The target was a fungal N-terminal domain-containing protein from the Colletotrichum gloeosporioides species complex: MAEALGVTASLIAILELSTKTIAYILAARNAAREKADLASEIRACQILISGIIGVVDSDHWTTTLEVLSQPGGPLAALEAIFIEILEKIDSRDGWRRGLRALKWPFDEKHIKNLLVKIGGHKESLCLALSGETRLVLSKLAH

The starting binder was a nanobody, numbered here straight along its chain: QVQLVESGGGLVQAEGSLRLSCLVSGDISNVIYIGWYRQAPGKQREFVARILSSGRTDYADSVRGRFTISKDNSKKTLYLQMGSLQPEDTAVYYCRLFDLFSYWGQGTQVTVSS

Predicted starting complex, target first:
């Protein structure tokens, strides 16, 4: 029987994927000045995902988290974006195993588009985390 | 190193079903996704379906609802269950694993006759 990933395991997988994505962005040679902006936006998403993992034990939060991770939701969209970035950096011509073999494949317009998309999904996660944190703190005040 | 071996291809009548398998060997601890691509004669290789490390599945629009991707981690095998097959599904089907490098199998032929 195939093993199914839970919501927490999915979040950890996306967090690990984002770490790999940042590492490849920073290591790619001939990169545009904007690579730091892209890495910074992805790191902001990491902080939010880590925060969500930190509150995932709540039964209430588990239901909200399932909504966030639906197809078309911000977690699915971010995962797809990170894979797109990694596939673009990884050459199909049998690029070398070392990170120094990576070439920067993005023009300025593509980077700006990625930043807008990531920023929007970042805001969605930020709003969800802020709301759930207030609910948890309200319960504890009793 | 990762190695992929596809099997299960063959000749099938339109509206028929077929199940493809992809046996995976080697180090899979860093897999980002594993999936299926296909290439029809005279066409470019195209995406069919994949399973992401998060557990999410993606399908090409042309196969959504007819094909189901699944995996059995204990057997290190990826499956593609193909139903409601049509002649346009005729292609060589390739297994692909992406872990920052792309690994491809040799492919298995699927032929759908009308």
């Amino acid at each position: 029987m195939a093993e199914a990933l839970g919501v927490t395991a999915s979040l950890i997988a996306i967090l690990e994927l984002s770490t790999k994505t940042i590492a490849y962005i920073l290591a790619a040679r001939n990169a545009a000045r904007e690579k730091a902006d892209l890495a910074s936006e992805i790191r902001a998403c990491q902080i939010l995902i880590s925060g969500i993992i930190g509150v995932v034990d709540s039964d209430h939060w588990t239901t909200t988290l399932e909504v966030l991770s639906q197809p078309g939701g911000p977690l699915a969209a971010l995962e797809a974006i990170f894979i797109e970035i990694l596939e673009k950096i990884d050459s199909r011509d049998g690029w070398r195993r070392g990170l120094r073999a990576l070439k920067w494949p993005f023009d300025e317009k593509h980077i700006k588009n990625l930043l807008v998309k990531i920023g929007g999904h970042k805001e969605s996660l930020c709003l969800a985390l802020s709301g759930e944190t207030r609910l948890v703190l309200s319960k504890l005040a009793h | 190193q990762v190695q992929l071996v596809e099997s299960g291809g063959g000749l099938v009548q339109a509206e028929g079903s077929l199940r493809l398998s992809c046996l995976v060997s080697g180090d899979i601890s860093n897999v980002i996704y594993i999936g299926w691509y296909r290439q029809a004669p005279g066409k470019q290789r195209e995406f069919v379906a994949r399973i992401l490390s998060s557990g999410r599945t993606d399908y090409a629009d042309s196969v959504r609802g007819r094909f189901t991707i699944s995996k059995d981690n204990s057997k290190k095998t990826l499956y593609l269950q193909m139903g409601s097959l049509q002649p346009e599904d005729t292609a060589v089907y390739y297994c692909r694993l992406f872990d920052l490098f792309s690994y491809w199998g040799q492919g298995t032929q699927v032929t759908v006759s009308s």

The site was a helical surface where the target's hydrophobic Leu17, Tyr24, Ile83 and Leu86 lay among the charged Lys20, Glu79 and Glu87. The binder met it with all three loops: Asn30, Ile32 and Tyr33 in CDR1; Arg50, Leu52, Ser54 and Arg56 in CDR2; and Arg96, Phe98 and Leu100 in CDR3. The structures and binding effects I'll describe, however plausible, were computed and never measured. Each trial was built on the best design so far, which I'll call the template.

We begin with Y33M and F98N. If both were introduced, binding was predicted to weaken drastically. Tyr33 had rested on the target's Ile83 and hydrogen-bonded to Glu87, while Phe98 had covered Leu86 and Glu87. With both rings gone, no reliable pose emerged, and we can't divide the blame.

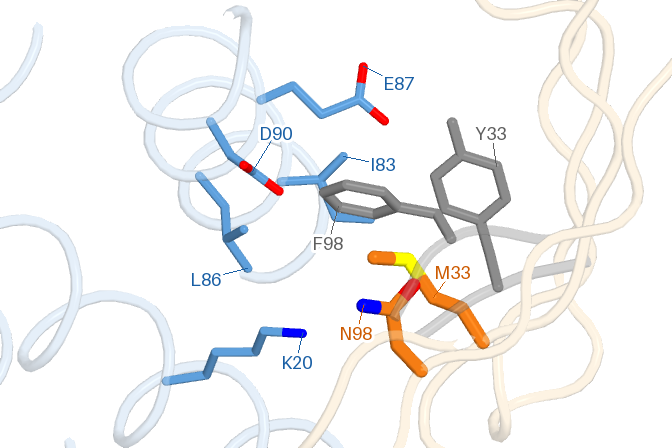
Y33M and F98N near the target's Ile83, Leu86 and Glu87, with old side chains gray, new ones orange and target residues blue. These views use one predicted model apiece and draw its polar contacts as dashes; the text counts only contacts that most of the models share.

Next, S54K: a much worse binder, by prediction. Ser54 had sat against the target's Ser10, hydrogen-bonding to it and to Glu79. Lysine might seem a natural partner for glutamate, but the model found no convincing placement, perhaps for lack of room.

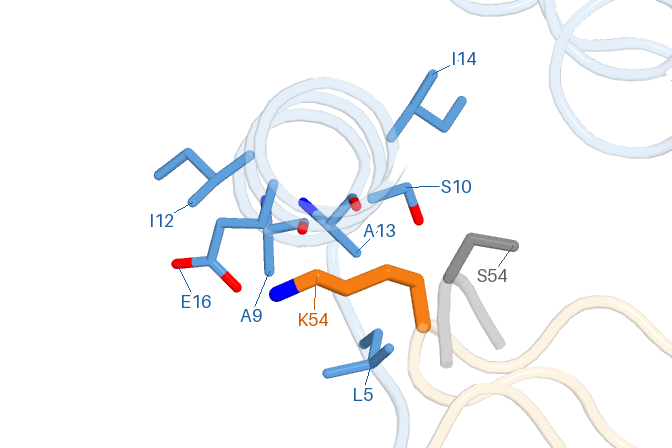
S54K, laid onto the earlier design's pose, near the target's Ser10, Ala13 and Ile14.

The binder with S53Y underperformed the template in the calculation. Ser53 had only grazed the target, whereas tyrosine lay against Ala13 and hydrogen-bonded to Glu16. But the binder's Ser54 lost its backbone hydrogen bond to Ser10, so the ring may have gained its contacts by disturbing its neighbor.

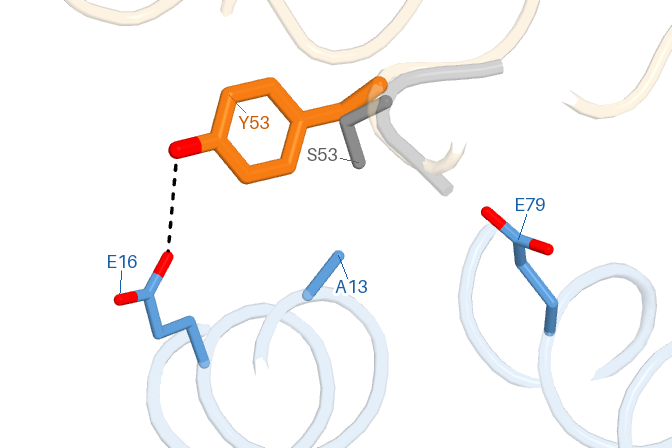
S53Y with the target's Ala13, Glu16 and Glu79.

Versus the template, I32Y was predicted to bind far worse. Ile32 had bridged the target's Leu17 and Ile83, and the variant had no dependable pose. A large ring with a polar tip was probably a poor fit for that hydrophobic spot.

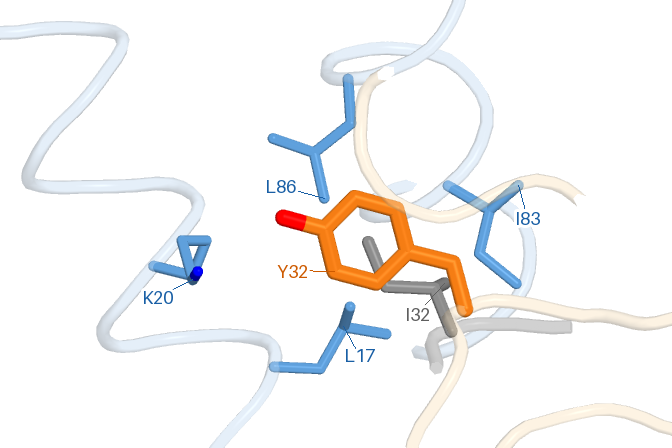
I32Y with the target's Leu17, Lys20, Ile83 and Leu86.

With S54Y introduced, computed binding fell sharply. Tyrosine kept a hydroxyl, but much farther from the backbone than the one serine had offered the target's Glu79. As with lysine, no clear pose formed, which again suggested a tight space.

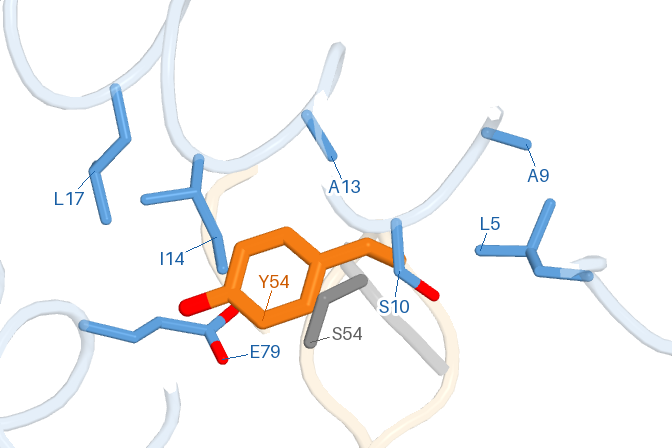
S54Y, laid onto the earlier design's pose, near the target's Ser10, Ile14 and Glu79.

Then F98I: a far weaker predicted binder. Isoleucine was still hydrophobic, yet the complex could no longer be placed with confidence. The target's Leu86 and Glu87 apparently needed the reach or flat face of the ring.

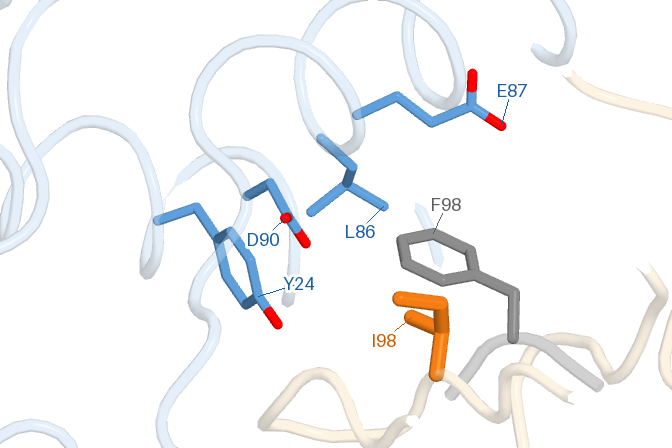
F98I with the target's Leu86, Glu87 and Asp90.

The binder carrying R56N and F98I fell far short of the template in the model. Arg56 had formed a salt bridge with the target's Glu79, touched Ala76 and hydrogen-bonded to the Ser69 backbone. No trustworthy pose remained, but F98I had done that alone, so we learned little about asparagine.

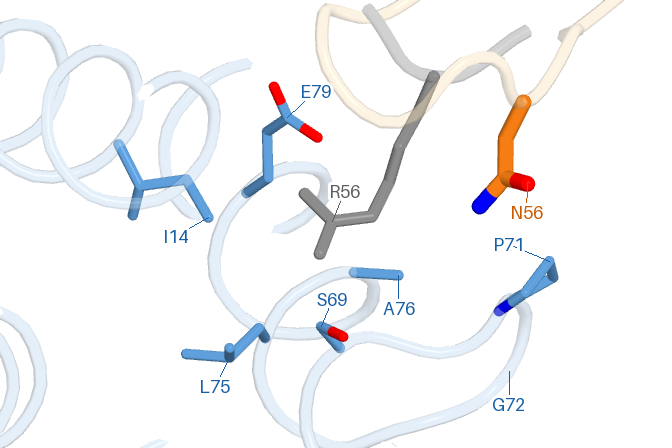
R56N with the target's Ser69, Ala76 and Glu79.

Against the template, Y33N with R56Q was expected to bind much worse. The pair removed the binder's tyrosine from Ile83 and Glu87, and its positive charge from Glu79. The pose became uncertain, and either substitution could have been responsible.

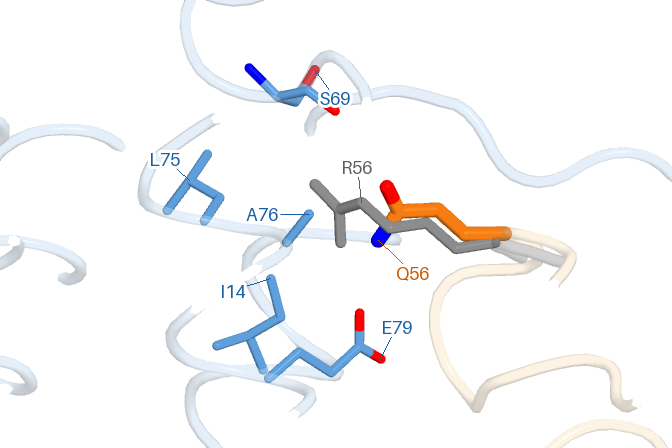
R56Q, laid onto the earlier design's pose, near the target's Ser69, Ala76 and Glu79.

When R96F was introduced, predicted binding stayed about the same. The binder's Arg96 gave up a salt bridge with the target's Glu87, and phenylalanine made no lasting contact. That bridge seemed to contribute little, as is common when charges are exposed to water. The starting design remained the template.

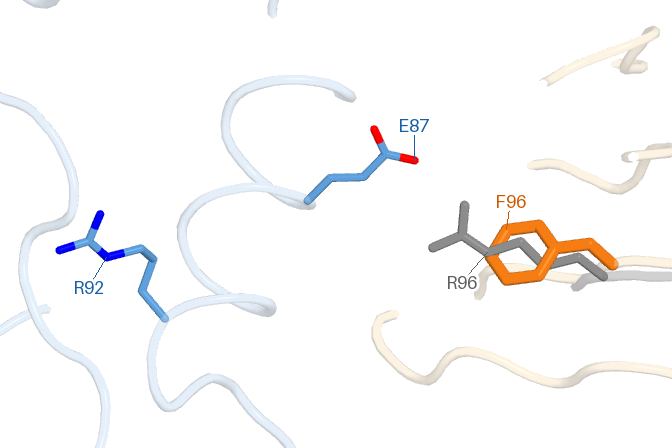
R96F with the target's Glu87 and Arg92.

Now L100M: a better binder, as computed. Leucine had nestled against the target's Tyr24 and Leu86. Methionine kept both and also reached Lys20, presumably because a longer, flexible chain could follow the surface further. This became the template.

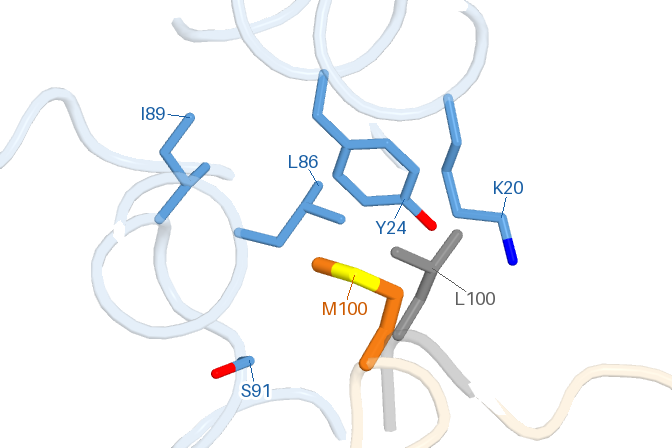
L100M with the target's Lys20, Tyr24 and Leu86.

The binder with L52Y trailed that template by a wide predicted margin. Tyrosine lay against the target's Glu79 and Ile83, just as leucine had, so the contacts don't explain the loss.

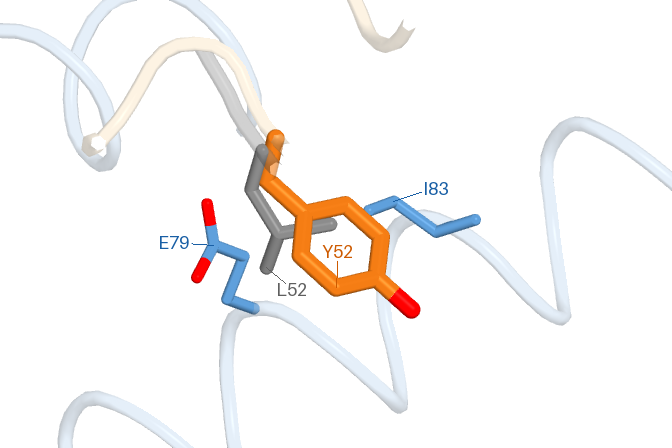
L52Y with the target's Glu79 and Ile83.

Compared with the template, I32M bound worse in the model. Methionine kept the target's Leu17 and added Lys20 and Leu86, but let go of Ile83. The new neighbors apparently didn't make up for isoleucine's compact fit.

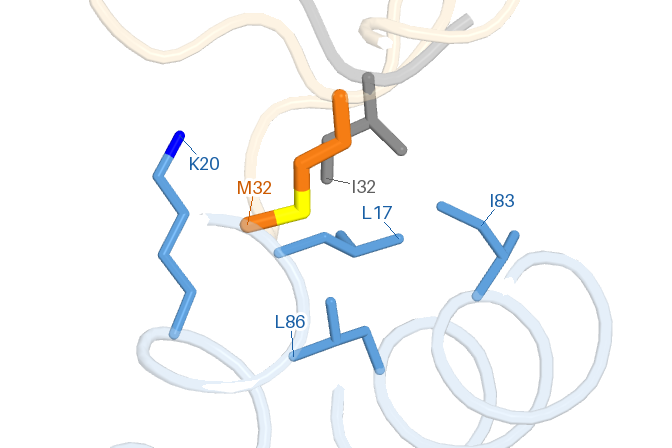
I32M with the target's Leu17, Lys20, Ile83 and Leu86.

If I32F went in instead, binding was again predicted to weaken. The ring made the same trade as methionine, while the binder's Met100 left Leu86 and gained a backbone hydrogen bond to Tyr24. Position 32 seemed to prefer a short, branched chain that stayed on the target's Ile83.

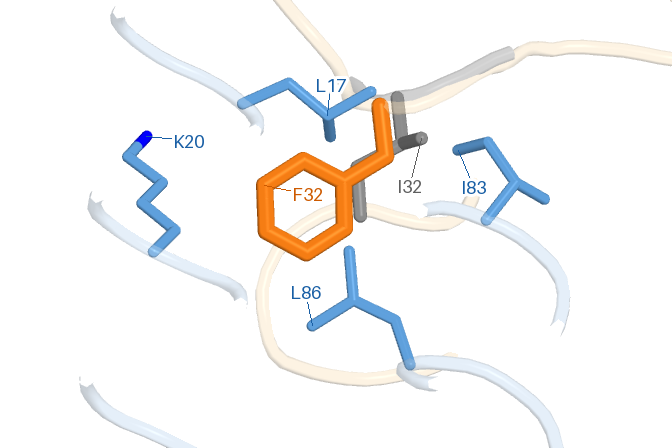
I32F with the target's Leu17, Lys20, Ile83 and Leu86.

Y33T together with S53V: an improvement in predicted binding. Threonine kept the target's Ile83 but gave up Glu87. Valine, where serine had only brushed Ala13, settled against Ala13 and Leu17 and made a backbone hydrogen bond to Glu79, while the binder's Ile32 lost Leu17. Valine may have filled a hydrophobic gap that tyrosine had been too large for, though neither substitution was tested alone. Both joined Met100 in the template.

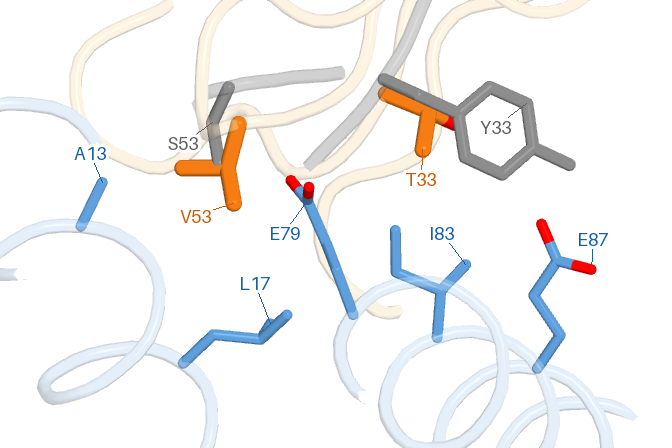
S53V and Y33T with the target's Ala13, Leu17, Glu79, Ile83 and Glu87.

The binder with R56V was computed to lag behind this template. Arginine had lain along the target's Leu75 and Ala76 and paired with Glu79, while valine reached only Pro71. The binder's Val53 and Met100 picked up contacts, but these probably couldn't replace the salt bridge.

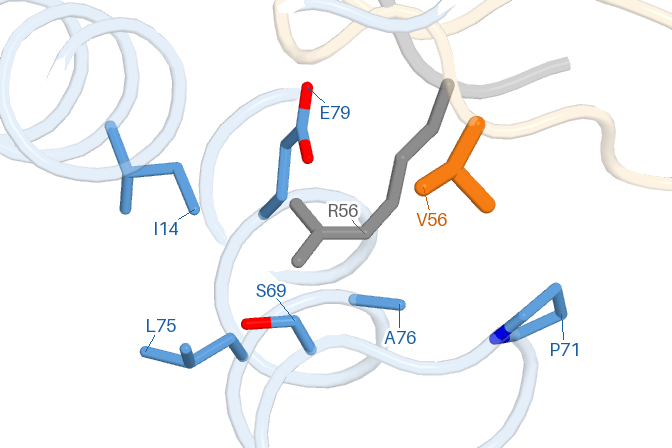
R56V with the target's Pro71, Leu75, Ala76 and Glu79.

Versus the template, F101P was predicted to bind better. Phenylalanine had leaned on the target's Trp95 and Arg96, and proline merely skimmed Asp90. Elsewhere, though, the binder's Asp99 gained a salt bridge with Lys20, and its Ile32 closed onto Leu17 and Lys20. Proline restricts the backbone, so it may have helped by shaping CDR3. It was carried into the template.

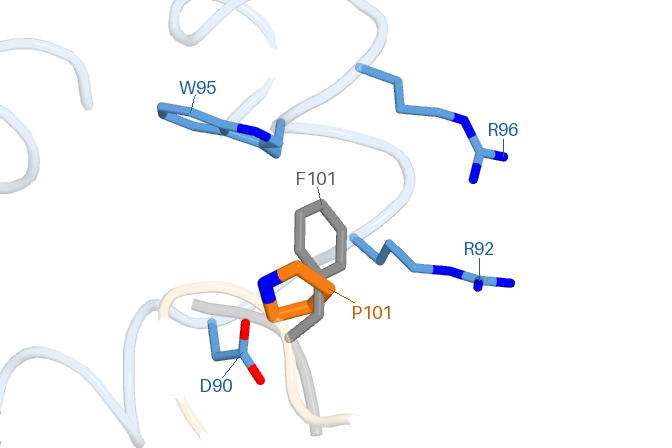
F101P with the target's Asp90, Trp95 and Arg96.

With R56H introduced, modelled binding dropped steeply. Histidine, shorter and mostly neutral, lost the salt bridge to the target's Glu79 and hardly reached Ser69 or Ala76. The binder's Ile32 and Val53 also came off Leu17, and Ser54 no longer nestled against Ser10, as though arginine had helped seat that whole side.

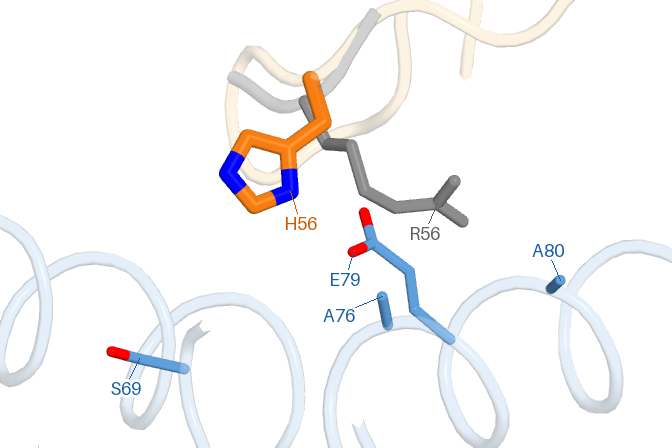
R56H with the target's Ser69, Ala76 and Glu79.

S54H with P101R: a much poorer binder, by prediction. Ser54 had fitted against the target's Ser10 and Ile14 and bonded to Glu79 through both backbone and side chain. No credible pose survived. That matched the earlier bulky replacements at position 54, although losing the proline could also have mattered.

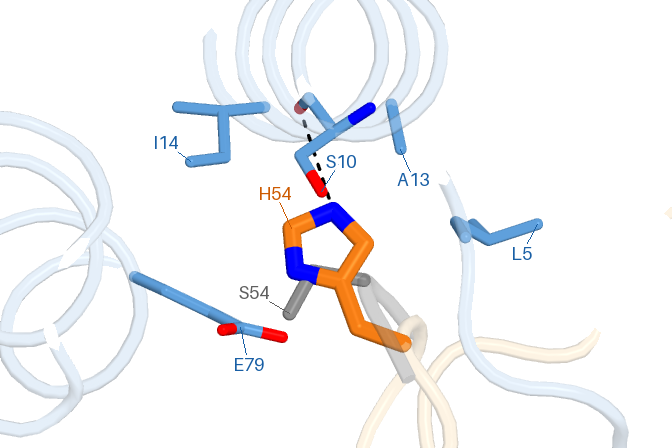
S54H with the target's Ser10, Ile14 and Glu79.

The best design overall therefore carried Y33T, S53V, L100M and F101P, and was predicted to bind far better than the start, with a confidently modelled interface: QVQLVESGGGLVQAEGSLRLSCLVSGDISNVITIGWYRQAPGKQREFVARILVSGRTDYADSVRGRFTISKDNSKKTLYLQMGSLQPEDTAVYYCRLFDMPSYWGQGTQVTVSS

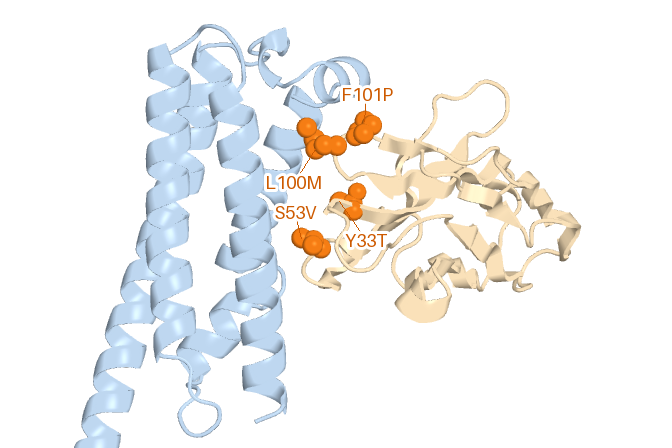
The whole final complex, with the target pale blue, the binder pale orange and side chains that differ from the start as orange spheres.

So what did this target want? The predictions favored compact side chains over its hydrophobic patch: the binder's Ile32 on Leu17 and Ile83, Leu52 on Ile83, and, as a pair, Thr33 on Ile83 with Val53 on Ala13 and Leu17. Around the target's Glu79, they favored a small hydrogen-bonding serine at binder position 54 and a long, positive arginine at 56.

In CDR3, they favored aromatic Phe98 over the target's Leu86 and Glu87, flexible Met100 against Tyr24, Leu86 and Ile89, and proline at 101, which came with a salt bridge from the binder's Asp99 to Lys20. The binder's Arg96 appeared dispensable. The substitutions to avoid, on these predictions, were bulky ones at 32 and 52 through 54, and those that took away the charge at 56 or the ring at 98, even when the newcomer touched more of the target.